A tyrosine on a β-strand, with a methionine and an arginine nearby, marked the site where an antibody Fv was modelled against a predicted Fe-Mo cluster-binding protein of the NifX family from Pseudomonadota. All structures were computed, and each edit's effect was inferred from how a prediction model scored the interface, with nothing measured.

Target sequence: MKVGSLKIGVSSQNFRTVTGHAGKGRRFMVYETYDGSEIQELERLDLPKEMALHEWNGQGEHPLFELDYLITGGCGEGFVRKMGSRGVMVRATAETDPVTAVKALLSNTLPPAAPHEHDHEHHDGHDHH

Starting antibody: VH: QVQLQESGPGLVKPSETLSLTCTVSGFSHSNDAVHWVRQAPGKGLEWLGVINDSDTKFYNTPFTSRLTISVDTSKNQFSLKLSSVTAADTAVYYCARPQLVVALHWGQGTLVTVSS VL: EIVLTQSPDFQSVTPKEKVTITCRASQSVVKLLHWYQQKPDQSPKLLIKHANKLQSGIPSRFSGSGSGTDFTLTINSLEAEDAATYYCQQNNQHPETFGQGTKLEIK

The predicted pose of the binder on its target:
């Protein structure tokens, strides 16, 4: 393990593009960089079903908690809070290319996630609460 | 080694447009970005916005109607325009580049005075 | 917008003393909290990134701690050259924000 590196996960159920639903997802690409000049892919995560964070029993260690950042197409606020409580900064984005997303993260210019219909209980026809 | 050089007029009249350029030399990787921050005399730091070399940009909310940040990657130049300036816009303006999402490496800053 | 509140605003200190500066965020920034030193007529200089990681070239008397909302910068044995204004910064969300600053002066 190299001292001073950043580990960046990307939610990617197809191992090609950035995908959403990070809390239910089991597959993540993992990248490492020291200063952003070179980005190296590490071994990917392909977690058992019970290790998706939504299904996880909440006890002990979890591979996602070893990341510094997690990039996803989308996730719930509960997922963000749980990851944040373990020191992992979650970013949702509309960017679909994993390496492009990692580079934009490093400059803090990651495009926001698209407003999405996946918050259907929050569709424009509803008042929040 | 990355160097940042701000340039622009030292004096701008009220209601006119303040224009600044930041030239980045020693560019070492793709997808770089420039943040703009200002500091009024004797005051704290105020983040204005950021743009990367793919023209993705974000502005601080109070400035969305007056601020334009742009990039010319062929010249490694980043630009800032702030319209309808008042005395409240008098400040040292910095360009800065991010280092691993966290830190800003700052240029020397340029004072812009807004006065009749 | 995440508001960062530093304490104290000002402190007059004697060399070799331990100095503690705090920064409190209005909501969690996880560990995306950074500390800068600014001397008169100079640009800010990075001291600590990610709450507790010392930047290359910064003396080891500087350290940072905290996560979430409560953060501390410590100067373990103050030197005269440490007289400056210190700022915390968060970049957990846009707009990025700074604390109001803490000015340290030498007695």
């Amino acid at each position: 393990m190299k001292v001073g590196s950043l580990k960046i996960g990307v939610s990617s159920q197809n191992f090609r593009t950035v995908t959403g639903h990070a809390g239910k997802g089991r597959r993540f690409m993992v990248y490492e960089t020291y200063d952003g000049s070179e980005i190296q892919e590490l071994e990917r995560l392909d977690l058992p079903k019970e290790m998706a964070l939504h299904e996880w029993n909440g006890q002990g260690e979890h591979p996602l908690f070893e990341l510094d950042y997690l990039i996803t197409g989308g996730c719930g606020e509960g997922f963000v809070r749980k990851m944040g409580s373990r020191g992992v900064m979650v970013r949702a984005t509309a960017e679909t290319d994993p390496v492009t997303a990692v580079k934009a993260l490093l400059s803090n210019t990651l495009p926001p996630a698209a407003p999405h219909e996946h918050d259907h209980e929050h569709h424009d026809g509803h008042d929040h609460h | 080694q990355v160097q940042l050089q701000e340039s622009g007029p030292g004096l701008v009249k009220p209601s006119e447009t303040l224009s600044l350029t930041c030239t980045v030399s020693g560019f070492s990787h793709s997808n770089d970005a420039v943040h703009w921050v200002r500091q009024a005399p004797g005051k704290g730091l105020e983040w204005l916005g950021v743009i990367n070399d793919s023209d993705t940009k974000f502005y601080n909310t109070p400035f969305t109607s007056r601020l334009t940040i742009s990039v010319d990657t062929s010249k490694n130049q980043f630009s800032l325009k702030l319209s309808s300036v008042t005395a409240a816009d008098t400040a040292v303006y910095y360009c800065a580049r991010p280092q691993l999402v966290v830190a800003l490496h700052w240029g020397q800053g340029t004072l812009v005075t807004v006065s009749s | 917008e995440i508001v960062l509140t530093q304490s104290p605003d000002f402190q007059s200190v004697t060399p070799k003393e331990k100095v503690t500066i705090t920064c409190r965020a209005s909501q969690s920034v996880v560990k995306l909290l950074h500390w800068y030193q600014q001397k008169p007529d100079q640009s800010p200089k990075l001291l600590i990134k990610h709450a507790n990681k010392l930047q290359s070239g910064i003396p080891s008397r500087f350290s940072g701690s905290g996560s979430g909302t409560d953060f501390t910068l410590t100067i373990n044995s103050l030197e005269a050259e440490d007289a400056a204004t210190y700022y915390c910064q968060q970049n957990n969300q846009h707009p990025e924000t700074f604390g109001q600053g803490t000015k340290l002066e030498i007695k």

Antibody residues are labelled HC (heavy chain) or LC (light chain) and numbered sequentially along each chain; unlabelled residues belong to the target. At the outset, LC Leu32, LC His50 and HC Val101 surrounded that tyrosine, Tyr69. LC CDR1 covered Met89, LC CDR3 reached Arg91 and Asn108, and the HC loops lay along the helix bearing Lys103 and the loop beyond it.

The first variant, HC Asn31 to Tyr in CDR1, left predicted binding about the same. The asparagine had rested against Lys103, whereas the ring lay against Gly36 and Leu106, and HC Ser30 lost its hydrogen bond to Lys103. The exchange appeared to be an even one, and the starting design remained the running best.

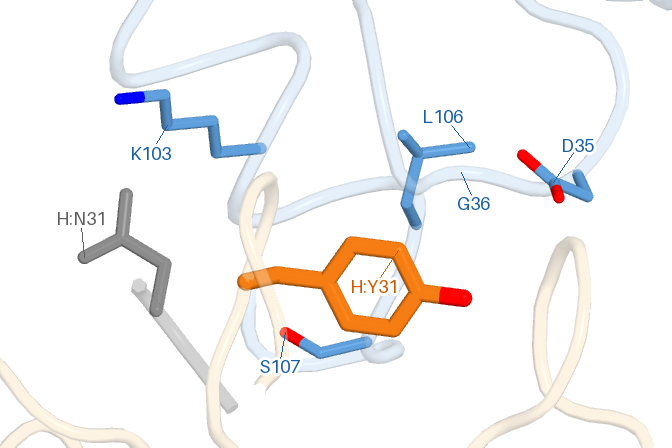
HC Asn31 to Tyr, with the old side chain in gray, the new one in orange and target residues, including Gly36, Lys103 and Leu106, in blue. Here and below, any dashes link polar atoms that lie close in one sampled model; the discussion ignores those that don't recur across predictions.

With LC Asn92 to Gln in CDR3, predicted affinity increased greatly, and the variant became the running best. Both amides hydrogen-bonded to Arg91, as did the backbone at this position, so the local contacts did not explain the gain. Elsewhere, HC Gln99 met Asp35 and bonded to its backbone, and HC Val101 reached Asn108, while LC His94 lost a hydrogen bond to Asn108. The extra methylene may have let the antibody settle differently.

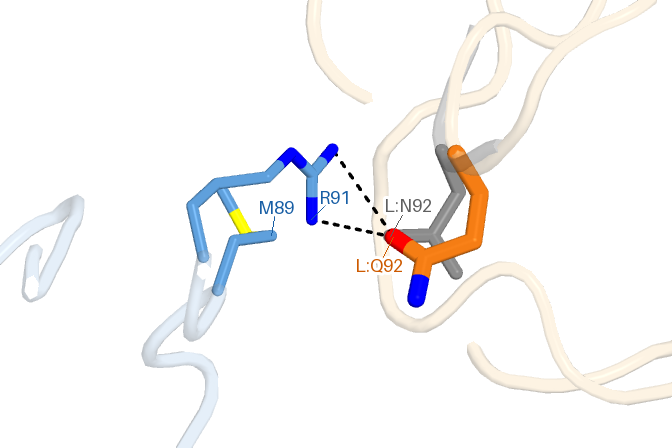
LC Asn92 to Gln, beside Met89 and Arg91.

HC Asn31 to Ile was far inferior by the score and was discarded. Contact with Lys103 vanished, and the isoleucine found no stable partner. HC Gln99 also left Asp35, and HC Val101 left Asn108. A branched, nonpolar side chain may have fitted poorly beside the lysine and disturbed the wider pose.

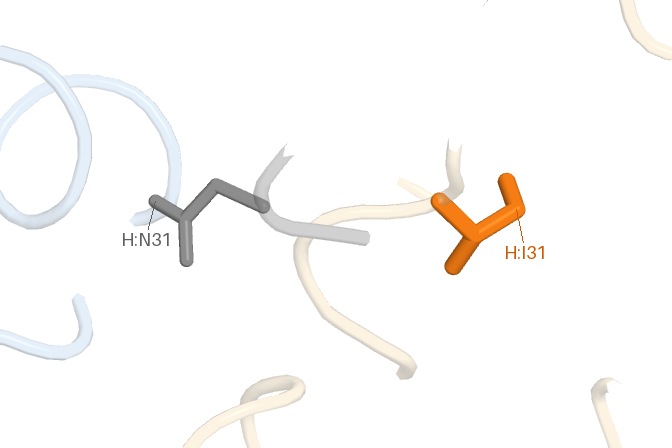
HC Asn31 to Ile, with the earlier antibody superposed on the new pose and no target residue near enough to draw.

The modelled interface improved with LC Leu32 to Asp in CDR1, and this edit joined LC Gln92 in the running best. Leucine had offered only nonpolar contact with Tyr69 and Met89. Aspartate still touched both, but added a hydrogen bond to Tyr69 and a salt bridge to Arg91, which probably accounted for the gain. HC CDR3 also adjusted: HC Val101 replaced HC Leu100 against Leu6, HC Val102 formed a main-chain hydrogen bond with Leu106, and HC Gln99 released Asp35.

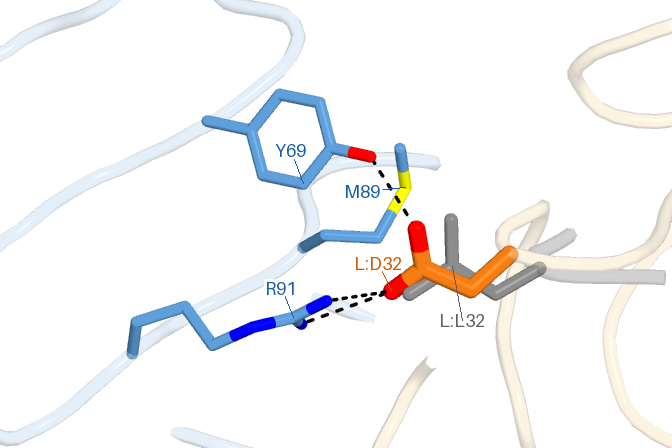
LC Leu32 to Asp, among Tyr69, Met89 and Arg91.

HC Leu100 to Ile, in CDR3, was level by the score and was not kept. Either isomer leaned on Asp35, suggesting that the position of the branch mattered little.

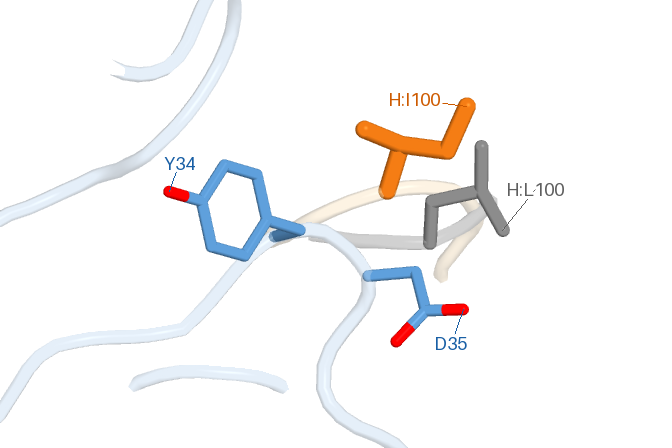
HC Leu100 to Ile, near Tyr34 and Asp35.

LC Val29 to Leu, in CDR1, made no appreciable difference to predicted affinity, and the running best stood. Both side chains merely grazed Met89, so the added carbon gained no useful contact.

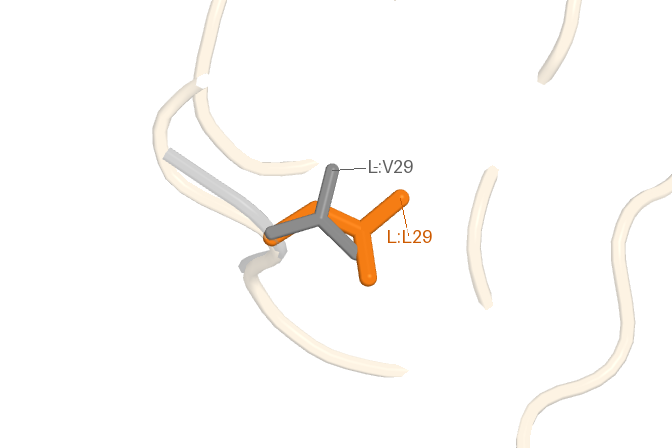
LC Val29 to Leu, with no target residue close enough to be shown.

After HC Ser30 to Phe in CDR1, the modelled interface was no better or worse. A hydrogen bond to the Gly36 backbone gave way to ring contacts with Gly36 and Ser37, while HC Asn31 came off Lys103. The new packing seemed only to repay those losses, and serine stayed.

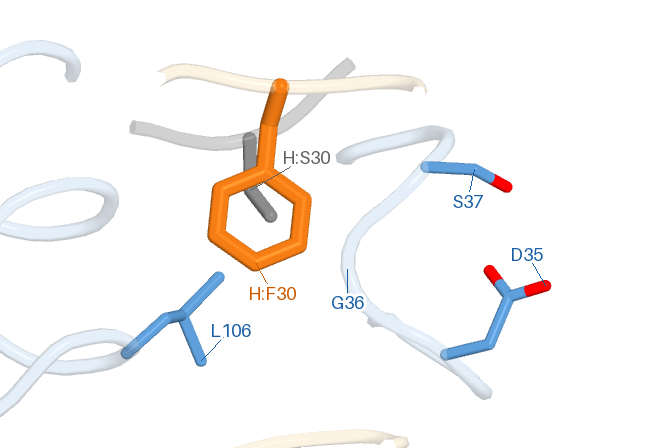
HC Ser30 to Phe, with Asp35, Gly36, Ser37 and Leu106.

LC Glu96 to Arg reversed a charge in CDR3, and predicted binding held steady. Glutamate had hydrogen-bonded to Asn108; arginine simply lay against it. HC His35 gained contact with Asn108, HC Gln99 bonded to the Asp35 backbone, and HC Leu100 took Leu6 back from HC Val101. Against this, backbone hydrogen bonds from HC Val102 to Leu106 and from LC Asn91 to Asn108 were lost. The neutral Asn108 apparently accommodated either charge, and the edit was not adopted.

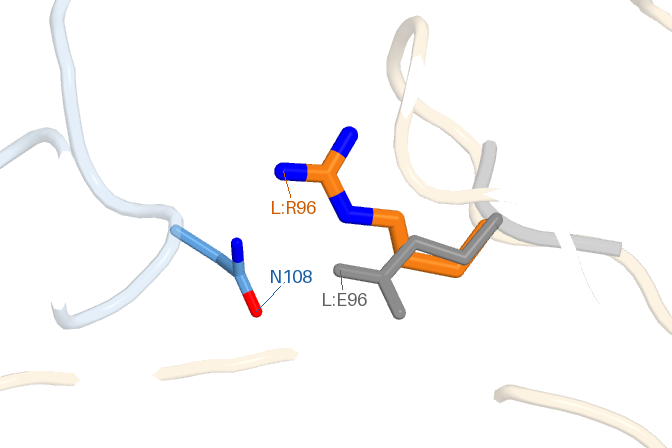
LC Glu96 to Arg, next to Asn108.

HC His29 to Asn, in CDR1, tied with the running best and did not replace it. The smaller side chain largely withdrew from Ser37, while LC Gln92 recovered a hydrogen bond to Arg91 that had lapsed in the running best. The Ser37 contact seemed to count for little.

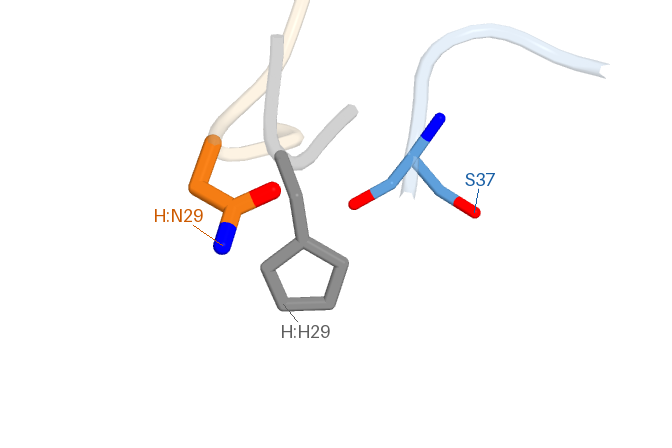
HC His29 to Asn, near Ser37.

Predicted affinity scarcely moved with LC His94 to Gly in CDR3, and histidine was retained. Removing the ring cost its packing against Asn108 and its hydrogen bond to that residue's backbone. HC Phe58 reached Leu110 and HC Gln99 returned to Asp35, while HC Val101 lost Leu6 and HC Val102 lost its bond with Leu106. Either the histidine contributed little or the rearrangement compensated.

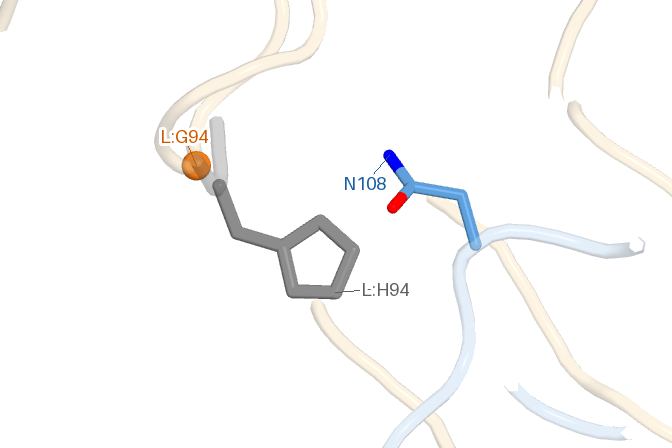
LC His94 to Gly, beside Asn108.

LC Gln92 to Ala was about equal by the score, so glutamine stayed. In the running best it only brushed Arg91, and alanine did likewise. Despite the large earlier gain, the amide appeared dispensable in this setting, perhaps because LC Asp32 now held the arginine.

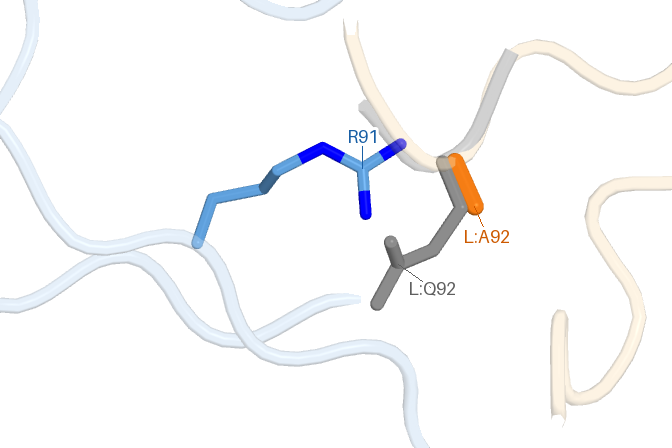
LC Gln92 to Ala, with Arg91.

HC Asn31 to Gly had little effect on predicted binding and was set aside. Packing against Lys103 dwindled to glancing contact with Lys103 and Ser107, suggesting that the asparagine side chain had supplied little.

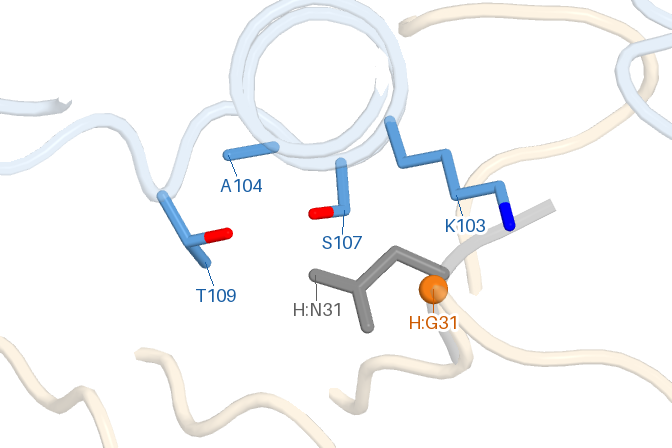
HC Asn31 to Gly, near Lys103, Ala104, Ser107 and Thr109.

HC Asn31 to His was expected neither to enhance nor to reduce affinity. The imidazole stayed against Lys103 and hydrogen-bonded to the Gly36 backbone, and LC His94 added a bond to Asn108. Such bonds may only have offset the cost of displacing water. The running best was unchanged.

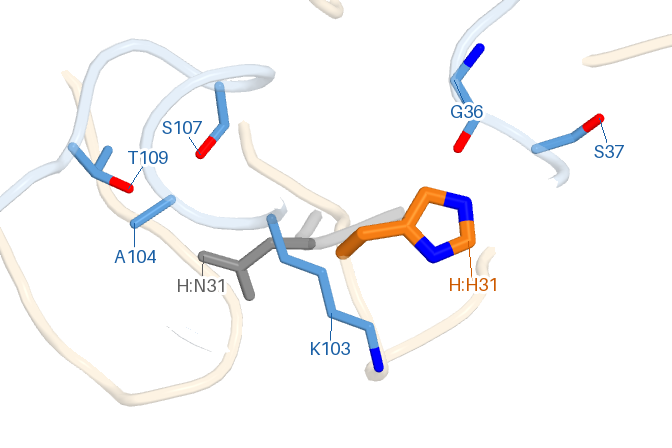
HC Asn31 to His, with Gly36, Ser37, Lys103 and Ser107 among its neighbours.

With LC Asn91 to Glu in CDR3, the modelled interface rated much as before, and the edit was dropped. The backbone here kept its hydrogen bond to Arg91 but lost the one to Asn108, and the new carboxylate formed no salt bridge. Added bonds from HC Asn31 to the Lys103 backbone and from LC Gln92 to Arg91 may have balanced the loss.

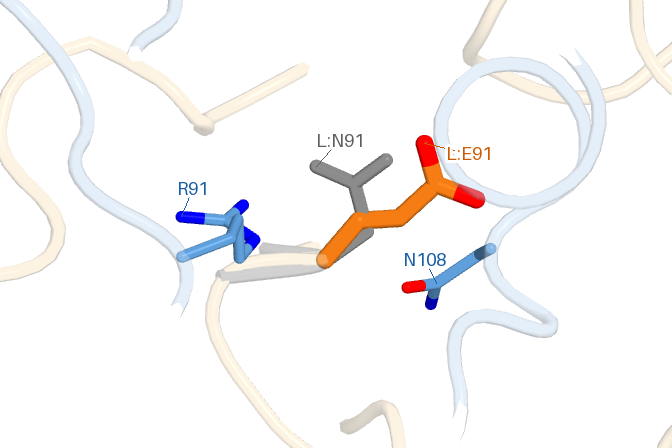
LC Asn91 to Glu, with Arg91 and Asn108.

Predicted binding was stronger with HC Asn31 to Asp, which entered the running best. Aspartate rested against Lys103 as asparagine had. No salt bridge appeared, but a negative charge of nearly the same shape plausibly complemented the lysine. HC Gln99 regained Asp35 and HC Leu100 regained Leu6, at the expense of the HC Val101 contact with Leu6 and the HC Val102 bond with Leu106. Similar shifts had accompanied neutral edits, so they were unlikely to be the whole cause.

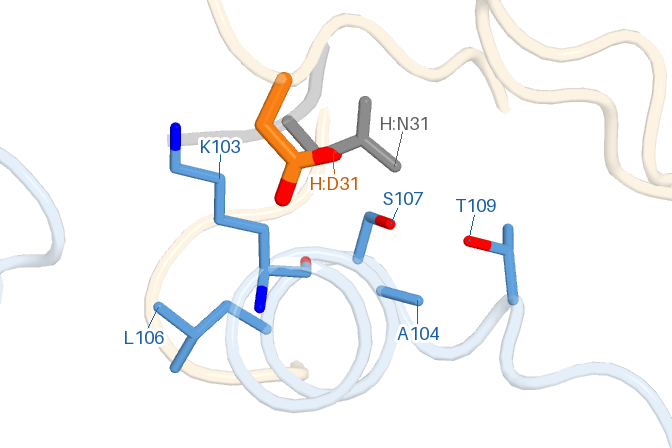
HC Asn31 to Asp, alongside Lys103, Ala104, Leu106, Ser107 and Thr109.

With HC Leu100 to Tyr, the modelled interface deteriorated, and leucine was kept. It had nestled against Leu6, Tyr34 and Asp35, whereas tyrosine held no lasting contact. HC Val101 moved from Tyr69 to Leu6 and Asp35, HC Gln99 lost Asp35, and HC His29 met Ser37. Since isoleucine had been tolerated, the ring was probably too bulky for this spot.

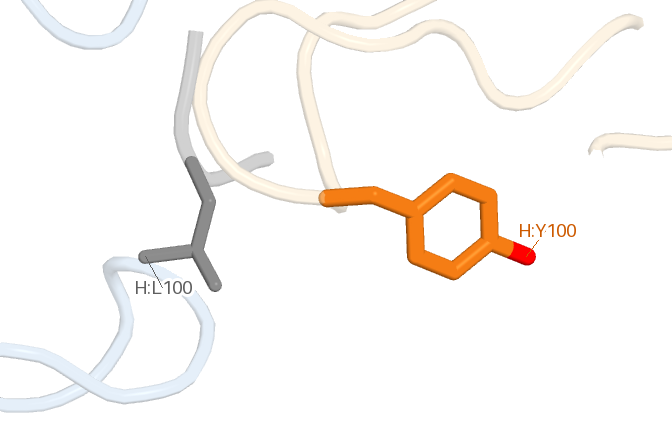
HC Leu100 to Tyr, with the earlier antibody overlaid on the new pose and no target residue within drawing range.

The best design overall combined LC Asn92 to Gln, LC Leu32 to Asp and HC Asn31 to Asp. It was far superior to the start by the score, and its interface was predicted with confidence.

Final antibody: VH: QVQLQESGPGLVKPSETLSLTCTVSGFSHSDDAVHWVRQAPGKGLEWLGVINDSDTKFYNTPFTSRLTISVDTSKNQFSLKLSSVTAADTAVYYCARPQLVVALHWGQGTLVTVSS VL: EIVLTQSPDFQSVTPKEKVTITCRASQSVVKDLHWYQQKPDQSPKLLIKHANKLQSGIPSRFSGSGSGTDFTLTINSLEAEDAATYYCQQNQQHPETFGQGTKLEIK

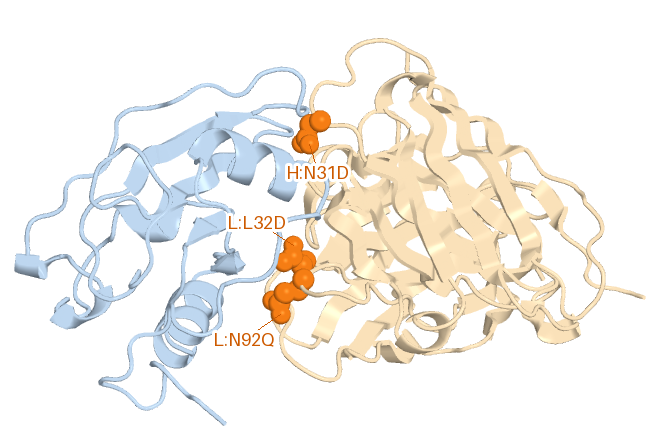
The whole final complex, with the target in pale blue, the antibody in pale orange and the side chains that differ from the start as orange spheres.

The predictions favored short acidic side chains near the target's basic residues: LC Asp32, which engaged Tyr69, Met89 and Arg91 together, and HC Asp31 beside Lys103. Placement seemed important, since glutamate at LC position 91 brought no benefit. They also favored glutamine over asparagine at LC position 92, although alanine served equally once LC Asp32 was present, and an aliphatic side chain of leucine's size at HC position 100.

The rest of the modelled interface relied largely on positions never varied: HC Val101 against Tyr69 and Leu106, LC His50 on Tyr69, LC Val30 and LC Lys31 on Met89, LC Lys53 paired with Asp68, and HC CDR2 around Thr109. The edits tried at HC positions 29 and 30 and LC positions 29, 94 and 96 made little difference. The choices to avoid, according to the predictions, were isoleucine at HC position 31 and tyrosine at HC position 100.